# Shaping a nanobody against a Streptomyces GH32 C-terminal domain-containing protein

The target is a GH32 C-terminal domain-containing protein from Streptomyces, and the sequence used here may be just one domain of it.

Target sequence: MGAQRRPADRAVPARGRGPRFRAGGRSRGPPRGAALVTIDSATSVSDANAALASVKGDLLHIKLTMEAGSAGTLGLDVLRSPGDEERTRLFYDTAAKELGVDRTRSGNVSSTVPDLGIRKGQLALVDGKLSLDVFVDRSIIEAYANTHRSITTRAYPSRTDSLGLQLFGEGSTVTSLSVWKMGGMAV

The binder is a nanobody of 125 residues.

Starting sequence: QVQLVESGGGSVQAGGSLRLSCAASGQTSLLKIMGWFRQAPGKEREGVAALKTGDGTTYYADSVKGRFTVSLDNAKNTVYLQMNSLKPEDTALYYCAATKISYAGGLLSGVYQYWGQGTQVTVSA

Modelled complex:
Amino acid sequence: MGAQRRPADRAVPARGRGPRFRAGGRSRGPPRGAALVTIDSATSVSDANAALASVKGDLLHIKLTMEAGSAGTLGLDVLRSPGDEERTRLFYDTAAKELGVDRTRSGNVSSTVPDLGIRKGQLALVDGKLSLDVFVDRSIIEAYANTHRSITTRAYPSRTDSLGLQLFGEGSTVTSLSVWKMGGMAV
Amino acid sequence: QVQLVESGGGSVQAGGSLRLSCAASGQTSLLKIMGWFRQAPGKEREGVAALKTGDGTTYYADSVKGRFTVSLDNAKNTVYLQMNSLKPEDTALYYCAATKISYAGGLLSGVYQYWGQGTQVTVSA
């Protein structure tokens, strides 16, 4: 059994070019409008999820900071179906001090995603906080954690309603959240 | 952390006017949206009017547009609902609500974290 490889298991530097990283091959992303949802004070995961319940899409930019608190794991699901049949999970394991992506429920295999597994690597938190800067661009998910670690991965949901967001981490607190719809791309 | 207290409800004949008040206290500087909801007997609660505390942008349900006005007095941390040309269909328990979460749109369908006790408005034919 060979080790499975994801197309995006290499570290990728943060570039601050989410929708616009494709400027050379496609129309440039327009300026983002007002954030669909913004949280700028300490908020429970439950309240944040209630606010996120109406946010759907496969062209999203999410900035999130969470205090880990007493959570064993915490993070963000993207491309999530309403019944949780499908999701791509960006997680942090506090005991292992590991950042990862869990694609075990992300949808279909493809030539660029030949299997559905978990990839993870070491990350120490700063002041007990996890910061995620996440770009969802259809099948491409790019996440930057705590300014210097990144995940780039792909997911191919089988369901047309796998467009949701959900936070997780019992015992954690959301300290900030912003979500924008990325617009203007030829889709 | 935030308390909301409504006042100004009562009975009025159709065509009349009432002004509801909602005084906010506590950590009111965190509030991003304040608004009014109502619930008639046997019906689900519905949004009536809301405003963004930062820029004063307002939203109204179609059923009250042109008759109701929501406003904010920042110095008193008080939101008002001026209800003119009242109809029997406006009879309901009216709630003040507020949230520290900011939404780009859909303010009347957003999640509100803080709620008042409600004040009754009764409009007789």
């Amino acid at each position: 059994m060979g080790a499975q490889r994801r197309p995006a298991d290499r570290a990728v530097p943060a570039r601050g070019r989410g929708p616009r990283f494709r400027a050379g091959g496609r129309s440039r992303g327009p300026p983002r409008g007002a954030a669909l949802v913004t949280i700028d004070s300490a908020t429970s995961v439950s309240d944040a999820n209630a606010a996120l319940a109406s946010v759907k899409g496969d062209l999203l930019h999410i900035k999130l900071t969470m205090e880990a608190g007493s959570a064993g794991t915490l993070g963000l699901d993207v491309l999530r179906s309403p019944g949780d049949e499908e999701r791509t999970r960006l997680f942090y394991d506090t005991a292992a001090k590991e950042l990862g992506v869990d694609r075990t429920r992300s949808g279909n295999v493809s030539s660029t995603v030949p299997d559905l597994g978990i990839r993870k690597g070491q990350l120490a938190l700063v002041d007990g906080k996890l910061s995620l800067d996440v770009f969802v661009d259809r099948s491409i998910i790019e996440a930057y954690a705590n300014t210097h670690r990144s995940i780039t991965t792909r997911a191919y949901p089988s369901r047309t309603d796998s467009l949701g967001l959900q936070l997780f981490g019992e015992g954690s607190t959301v300290t900030s959240l912003s979500v924008w719809k990325m617009g203007g791309m030829a889709v | 952390q935030v308390q909301l207290v409504e006042s100004g409800g009562g009975s009025v004949q159709a065509g009349g006017s009432l002004r509801l008040s909602c005084a906010a206290s506590g950590q009111t500087s965190l509030l991003k949206i304040m608004g009014w909801f109502r619930q008639a007997p046997g019906k689900e609660r519905e949004g009536v009017a809301a405003l963004k505390t930062g820029d004063g942008t307002t939203y109204y349900a179609d059923s009250v547009k042109g008759r109701f006005t929501v406003s904010l007095d920042n110095a008193k941390n008080t939101v008002y609902l001026q209800m003119n040309s009242l109809k029997p269909e406006d009879t309901a328990l009216y709630y003040c609500a507020a949230t520290k979460i900011s939404y780009a749109g859909g303010l009347l369908s957003g999640v509100y974290q803080y709620w008042g006790q409600g004040t009754q408005v009764t409009v007789s034919a």

Numbering runs sequentially along each chain and follows no antibody scheme. The site spans target residues 35 to 54: a strand from Leu36 to Ile39, a loop carrying Asp40, and an alanine-rich helical stretch beginning at Asp47.

At the start, the binder's CDR1 residue Lys32 forms a salt bridge with target Asp40. In CDR3, Ser102 and Ala104 hydrogen-bond backbone to backbone with the target strand, while Ile101, Tyr103 and Val111 make nonpolar contacts. Binder Lys100 hydrogen-bonds to the target's Ala42 backbone, and binder Gln113 to its Asp47.

All structures and binding changes described here are computed predictions, with no measurement behind them. Each mutant is built on the running best and compared with it.

## 1. K32R+L108R

The complex formed with K32R+L108R is predicted to be tighter than with the starting design. Binder Arg32 keeps the salt bridge to target Asp40. Where Leu108 had no lasting contact, Arg108 hydrogen-bonds to the target's Ser54 and the backbone of Ala50 and Ala51. Arginine suits the exposed carbonyls at a helix end, which may explain the gain, although neither change is tested alone. Both are carried forward.

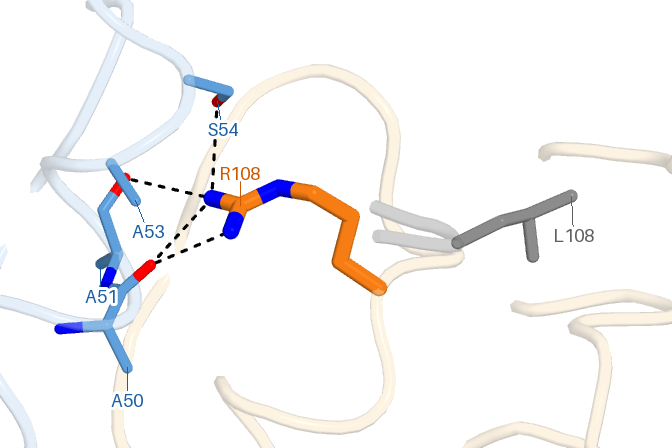
L108R near target Ala50, Ala51 and Ser54, with the old binder overlaid on the new pose, the old side chain gray, the new one orange and target residues blue. Dashes in these pictures mark polar contacts in a single prediction; the discussion ignores those that don't recur across predictions.

## 2. S102D+R108L

Within the binder, S102D+R108L greatly decreases predicted affinity. Asp102 preserves the backbone hydrogen bond to target Thr38, but Leu108 gives up the bonds to the helix end. Binder Ile101 also loses target Asp47, while Tyr103 gains contact with target Ala51. The missing arginine is a plausible cause, and the running best stands.

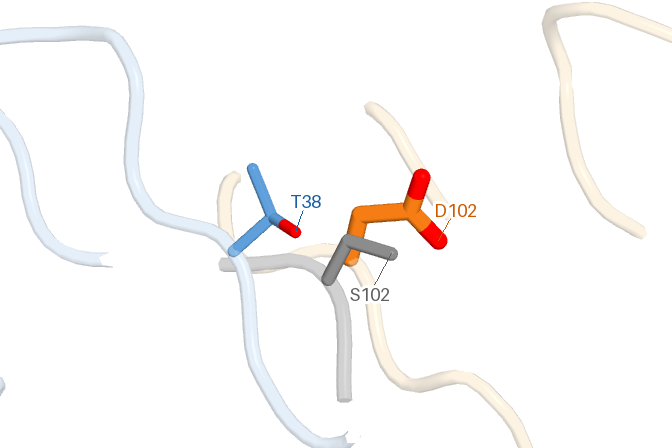
S102D beside target Thr38.

## 3. R32Y

Due to R32Y, the modelled interaction is undermined. Tyr32 lies against target Asp40 and hydrogen-bonds to it, but the salt bridge is gone, and binder Gln113 no longer rests on target Asp47. A neutral donor seems a poor substitute for a positive charge beside this carboxylate, and Arg32 stays.

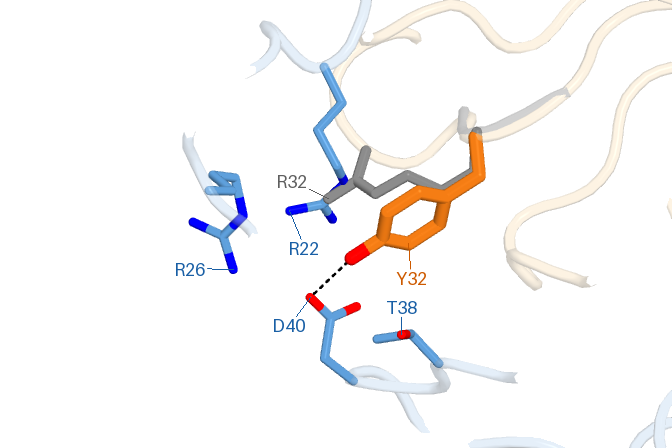
R32Y near target Arg22, Arg26, Thr38 and Asp40, with the old binder overlaid on the new pose.

## 4. I101L

With I101L, the complex is predicted to be far looser than with the running best. Binder Ile101 nestles among target Ile39, Thr43, Asp47 and Ala51, whereas the leucine mutant cannot be placed reliably. The two side chains are equal in size and both hydrophobic, so the spot probably selects for shape. Isoleucine is retained.

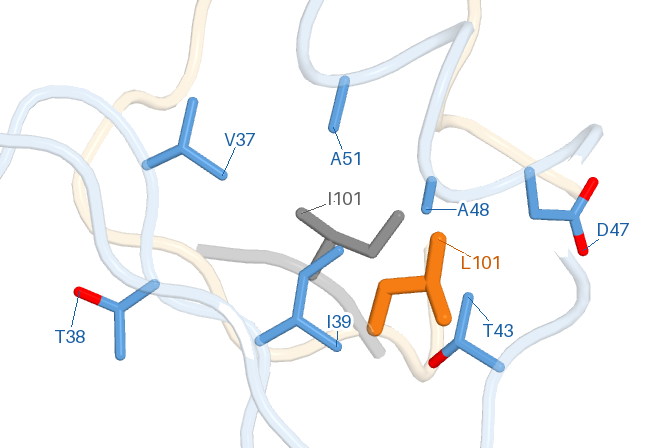
I101L among target Ile39, Thr43, Asp47 and Ala51.

## 5. R32K+S102D

R32K+S102D leaves the binder's predicted affinity about the same and is not adopted. Lys32 maintains the salt bridge to target Asp40, and Asp102 the backbone bond to target Thr38. Unless their effects cancel, both changes are tolerated, which points toward R108L as the trouble in mutant 2.

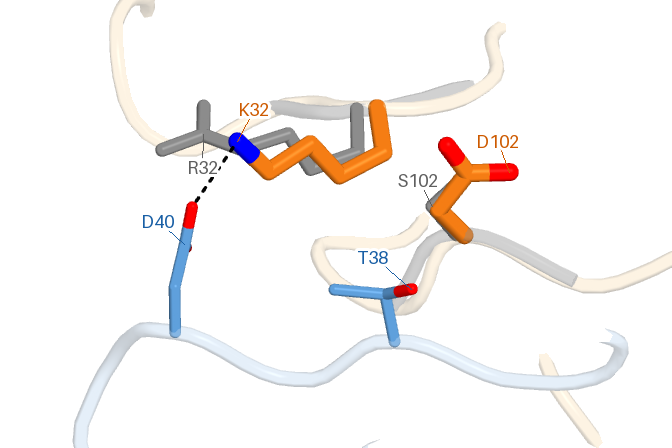
S102D and R32K beside target Thr38 and Asp40.

## 6. R32S+I101T

Due to R32S+I101T, the computed interaction is severely undermined, and no dependable bound arrangement emerges. Serine lacks the charge and reach that paired Arg32 with target Asp40. Threonine branches like isoleucine but brings a hydroxyl to a position that faced target Ile39 and Ala51. Either change could be costly, and both are dropped.

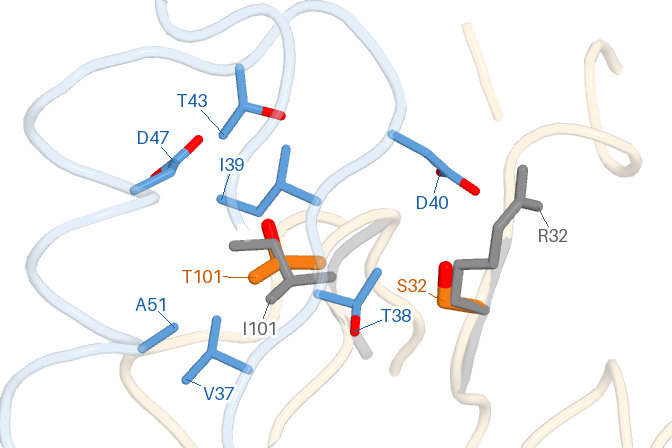
I101T and R32S overlaid on the earlier pose, near target Ile39, Asp40, Thr43 and Ala51.

## 7. Y103F

The binder bearing Y103F is expected to form a tighter complex, and it becomes the running best. Tyr103 rested against target Val37, while Phe103 only grazes Leu36 and Val37. Shedding a hydroxyl beside these nonpolar side chains might help, but the contacts do not explain the gain.

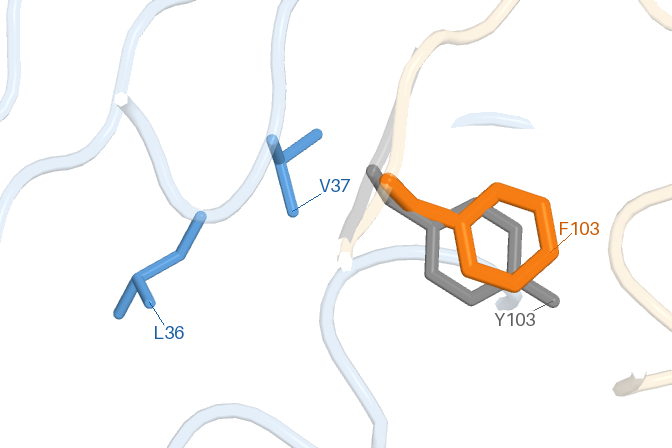
Y103F beside target Leu36 and Val37.

## 8. R108L+V111M

Within the binder, R108L+V111M sharply lowers predicted affinity and is discarded. In the running best, Arg108 bonds to the target's helix end and Val111 sits against target Ala51. The mutant has no trustworthy pose, so we can only infer that lost hydrogen bonds, crowding by the longer methionine, or both are responsible.

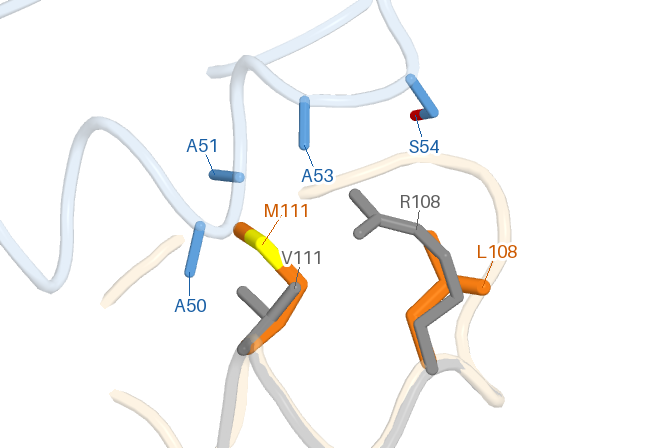
R108L and V111M overlaid on the earlier pose, near target Ala50, Ala51 and Ser54.

## 9. R32K+I101F

R32K+I101F badly undermines the predicted interaction, leaving the binder's placement uncertain. Lysine was able to pair with target Asp40 in mutant 5, so suspicion falls on Phe101. Its ring may not fit the space that isoleucine fills between the target's strand and helix. Neither change is kept.

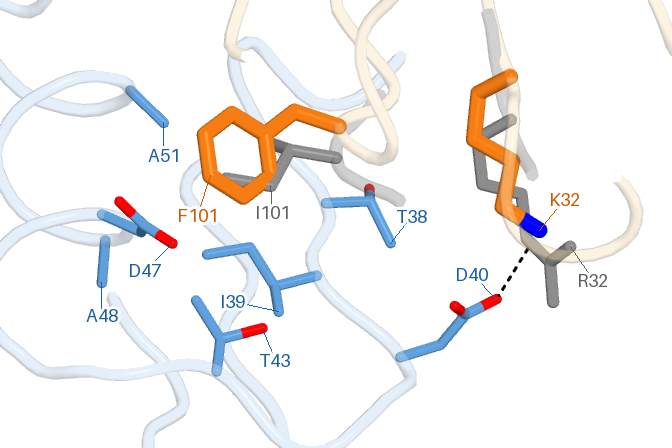
I101F and R32K near target Ile39, Asp40, Thr43, Asp47 and Ala51.

## 10. R32K+A104G

The complex with R32K+A104G is predicted to be looser, so the running best stands. The salt bridge to target Asp40 and the backbone bond to target Leu36 both survive, leaving no obvious explanation in the contacts. Glycine may make CDR3 more flexible and costlier to order, though its effect is not isolated.

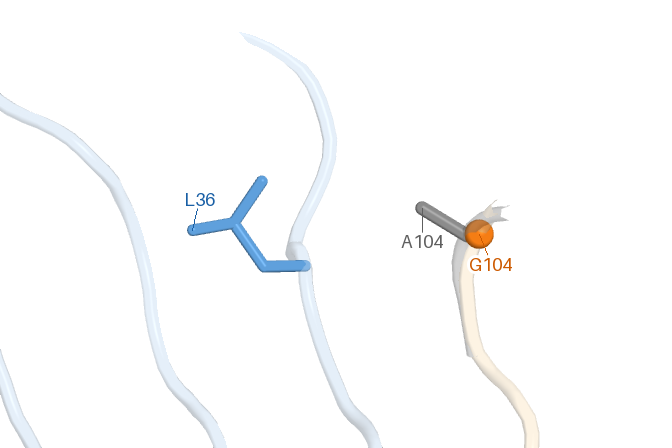
A104G beside target Leu36.

## 11. I101V+S102W

I101V+S102W greatly reduces the binder's computed affinity and is set aside. Val101 still touches target Ile39 but no longer reaches Thr43, Asp47 or Ala51. Trp102 keeps the backbone bond to target Thr38 and adds side-chain contact there. That addition apparently cannot offset the reach lost at 101, and its bulk may carry a cost of its own.

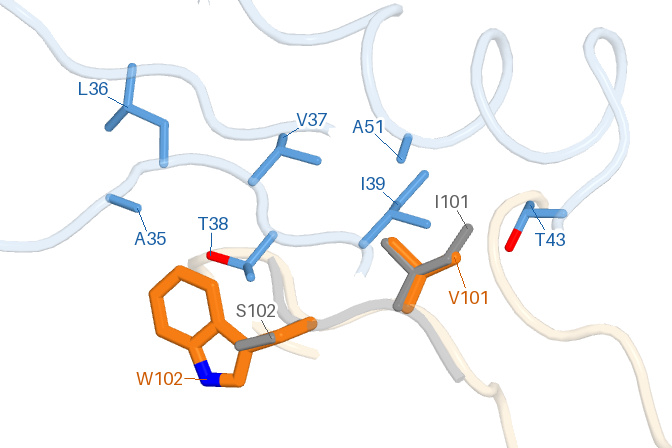
I101V and S102W near target Thr38, Ile39, Thr43 and Ala51.

## 12. K100Y+S102Y

Due to K100Y+S102Y, the modelled interaction is much weakened. Lys100 donated a hydrogen bond to the target's Ala42 backbone, whereas Tyr100 merely brushes target Ser41. Tyr102 retains the backbone bond to target Thr38 and leans against that residue. The lost lysine bond or the bulk at 102 could be responsible, and neither change survives.

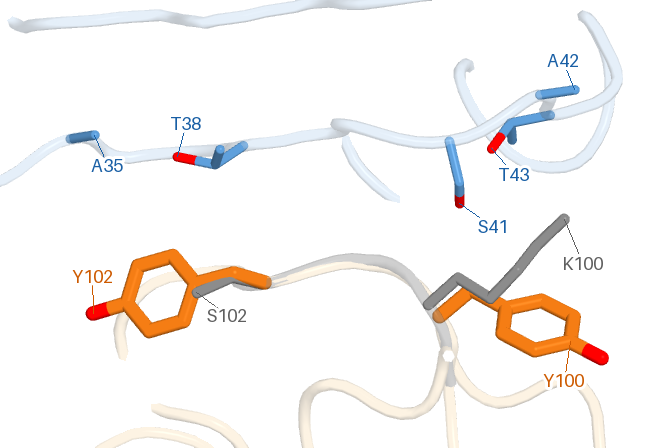
S102Y and K100Y near target Thr38, Ser41 and Ala42.

## 13. A104V+G110A

With A104V+G110A, the complex is predicted to be tighter, and both changes join the running best. Val104 keeps the backbone bond to target Leu36 and adds nonpolar contact with it. Ala110, like the glycine before it, only skims target Ala50. Valine favors strand geometry and alanine may stiffen the loop, so either could contribute.

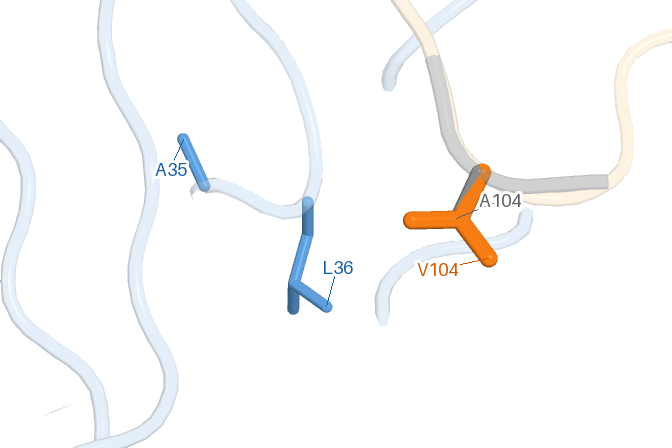
A104V beside target Ala35 and Leu36.

## 14. S102Y+R108P

Within the binder, S102Y+R108P causes a large drop in predicted affinity and is rejected. Tyr102 adds contact with target Thr38 while keeping the backbone bond. Pro108, which cannot donate hydrogen bonds, loses the links to target Ala50 and Ser54 and may also distort the loop. The tyrosine could share the blame.

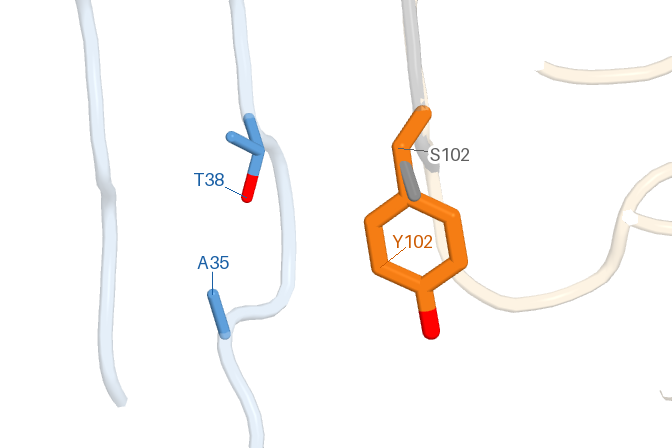
S102Y beside target Ala35 and Thr38.

## 15. F103W

Due to F103W, the predicted interaction is undermined. Trp103 meets target Val37 more fully than phenylalanine does. However, binder Arg108 loses its hold on target Ser54, and binder Gln113 loses the hydrogen bond it makes to target Asp47 in the running best. The larger ring seems to gain local contact by shifting the rest of CDR3. Phe103 stays.

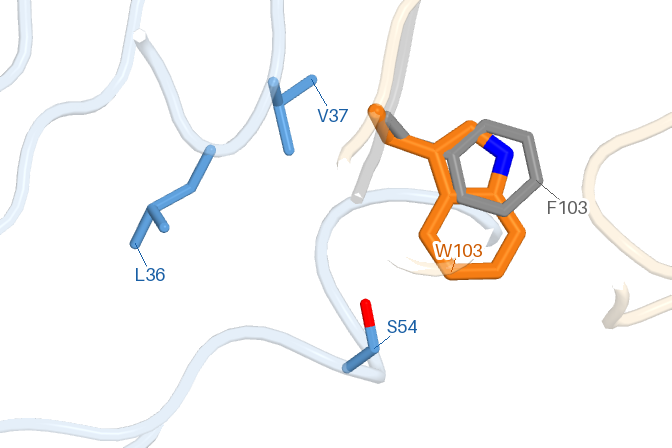
F103W with target Leu36, Val37 and Ser54.

## 16. S102W+V111F

The binder bearing S102W+V111F is expected to form a far looser complex and is not kept. Ser102 bonded to the target's Thr38 backbone and Val111 lay against its Ala51, but with rings at both positions no convincing pose appears. Their bulk may hold CDR3 away from the surface.

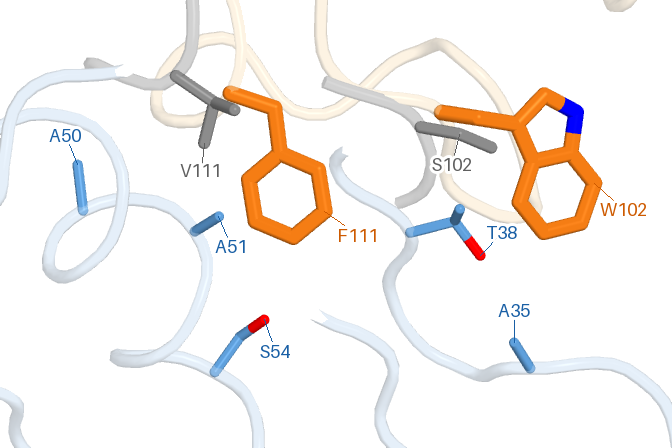
V111F and S102W near target Thr38, Ala50, Ala51 and Ser54.

## 17. V104A+R108L

V104A+R108L decreases the binder's predicted affinity, so neither reversion is adopted. Ala104 still bonds to and touches target Leu36. Leu108 makes only glancing contact with target Ala50 and Ser54, where arginine made hydrogen bonds, and binder Ile101 loses target Thr43. The contacts implicate position 108 more than 104, without separating them.

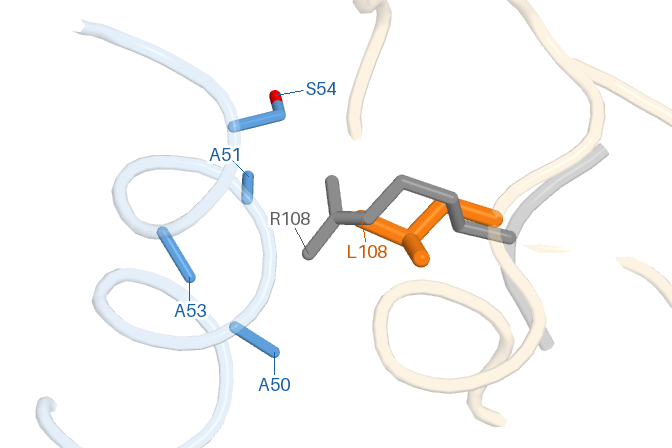
R108L near target Ala50, Ala51, Ala53 and Ser54.

## 18. R108S+V111Y

Due to R108S+V111Y, the computed interaction is strongly undermined, and the running best stands. Ser108 makes no lasting contact. Tyr111 touches target Val37 and Ala51 and hydrogen-bonds to Ser54 and the Ala51 backbone, partly taking over the arginine's role. Yet binder Ile101 loses target Thr43 and Asp47, and Val104 its side-chain contact with target Leu36, suggesting that the loop is displaced.

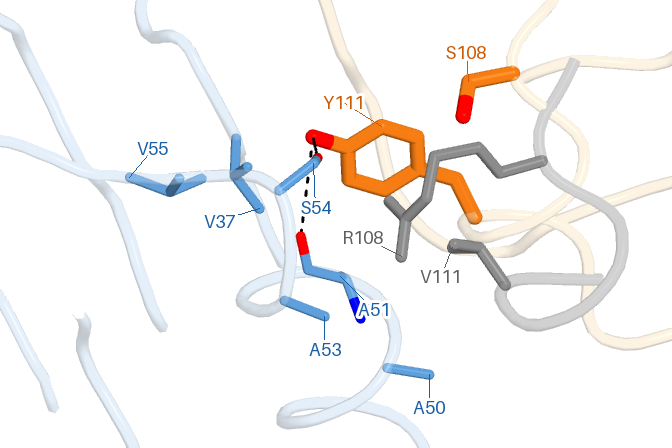
V111Y and R108S near target Val37, Ala50, Ala51 and Ser54.

## The final design and what the target wants

The best design overall is mutant 13, which carries K32R+Y103F+A104V+L108R+G110A. It is predicted to bind far better than the start, and its interface is modelled with confidence.

Final sequence: QVQLVESGGGSVQAGGSLRLSCAASGQTSLLRIMGWFRQAPGKEREGVAALKTGDGTTYYADSVKGRFTVSLDNAKNTVYLQMNSLKPEDTALYYCAATKISFVGGLRSAVYQYWGQGTQVTVSA

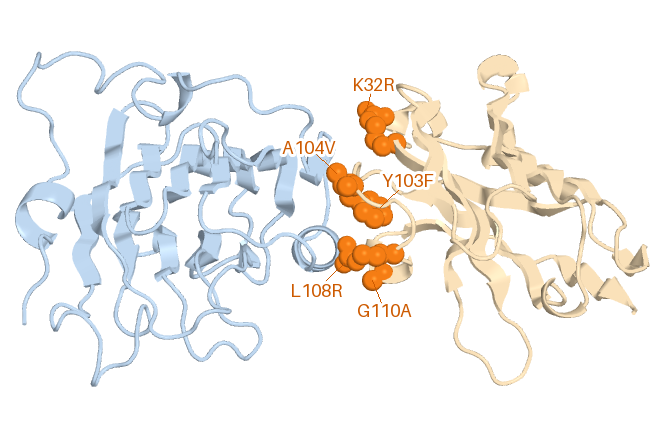
The final complex, with the target pale blue, the binder pale orange and side chains that differ from the start as orange spheres.

The predictions favor a CDR3 that pairs with the target strand through the backbones of residues 102 and 104 while also holding the helix. At its center, Ile101 fits among target Ile39, Thr43, Asp47 and Ala51. Every mutant that replaces it fares far worse, although only leucine is tested alone. Arg108 supplies long-reaching hydrogen-bond donors for the target's Ala50 backbone and Ser54, and every paired change that removes it loses ground.

Around this core, the predictions favor a positive charge at binder position 32 for target Asp40, with Lys100 bonding to the target's Ala42 backbone and Gln113 to its Asp47. Phenylalanine is preferred to tyrosine or tryptophan at 103, and Val104 and Ala110 help as a pair.

They argue against aromatic residues at 102 and against enlarging Val111, though that evidence comes entirely from double changes. On this site, a larger side chain that gains a contact often belongs to a design with weaker predicted binding, so judge each change by what happens to the whole loop.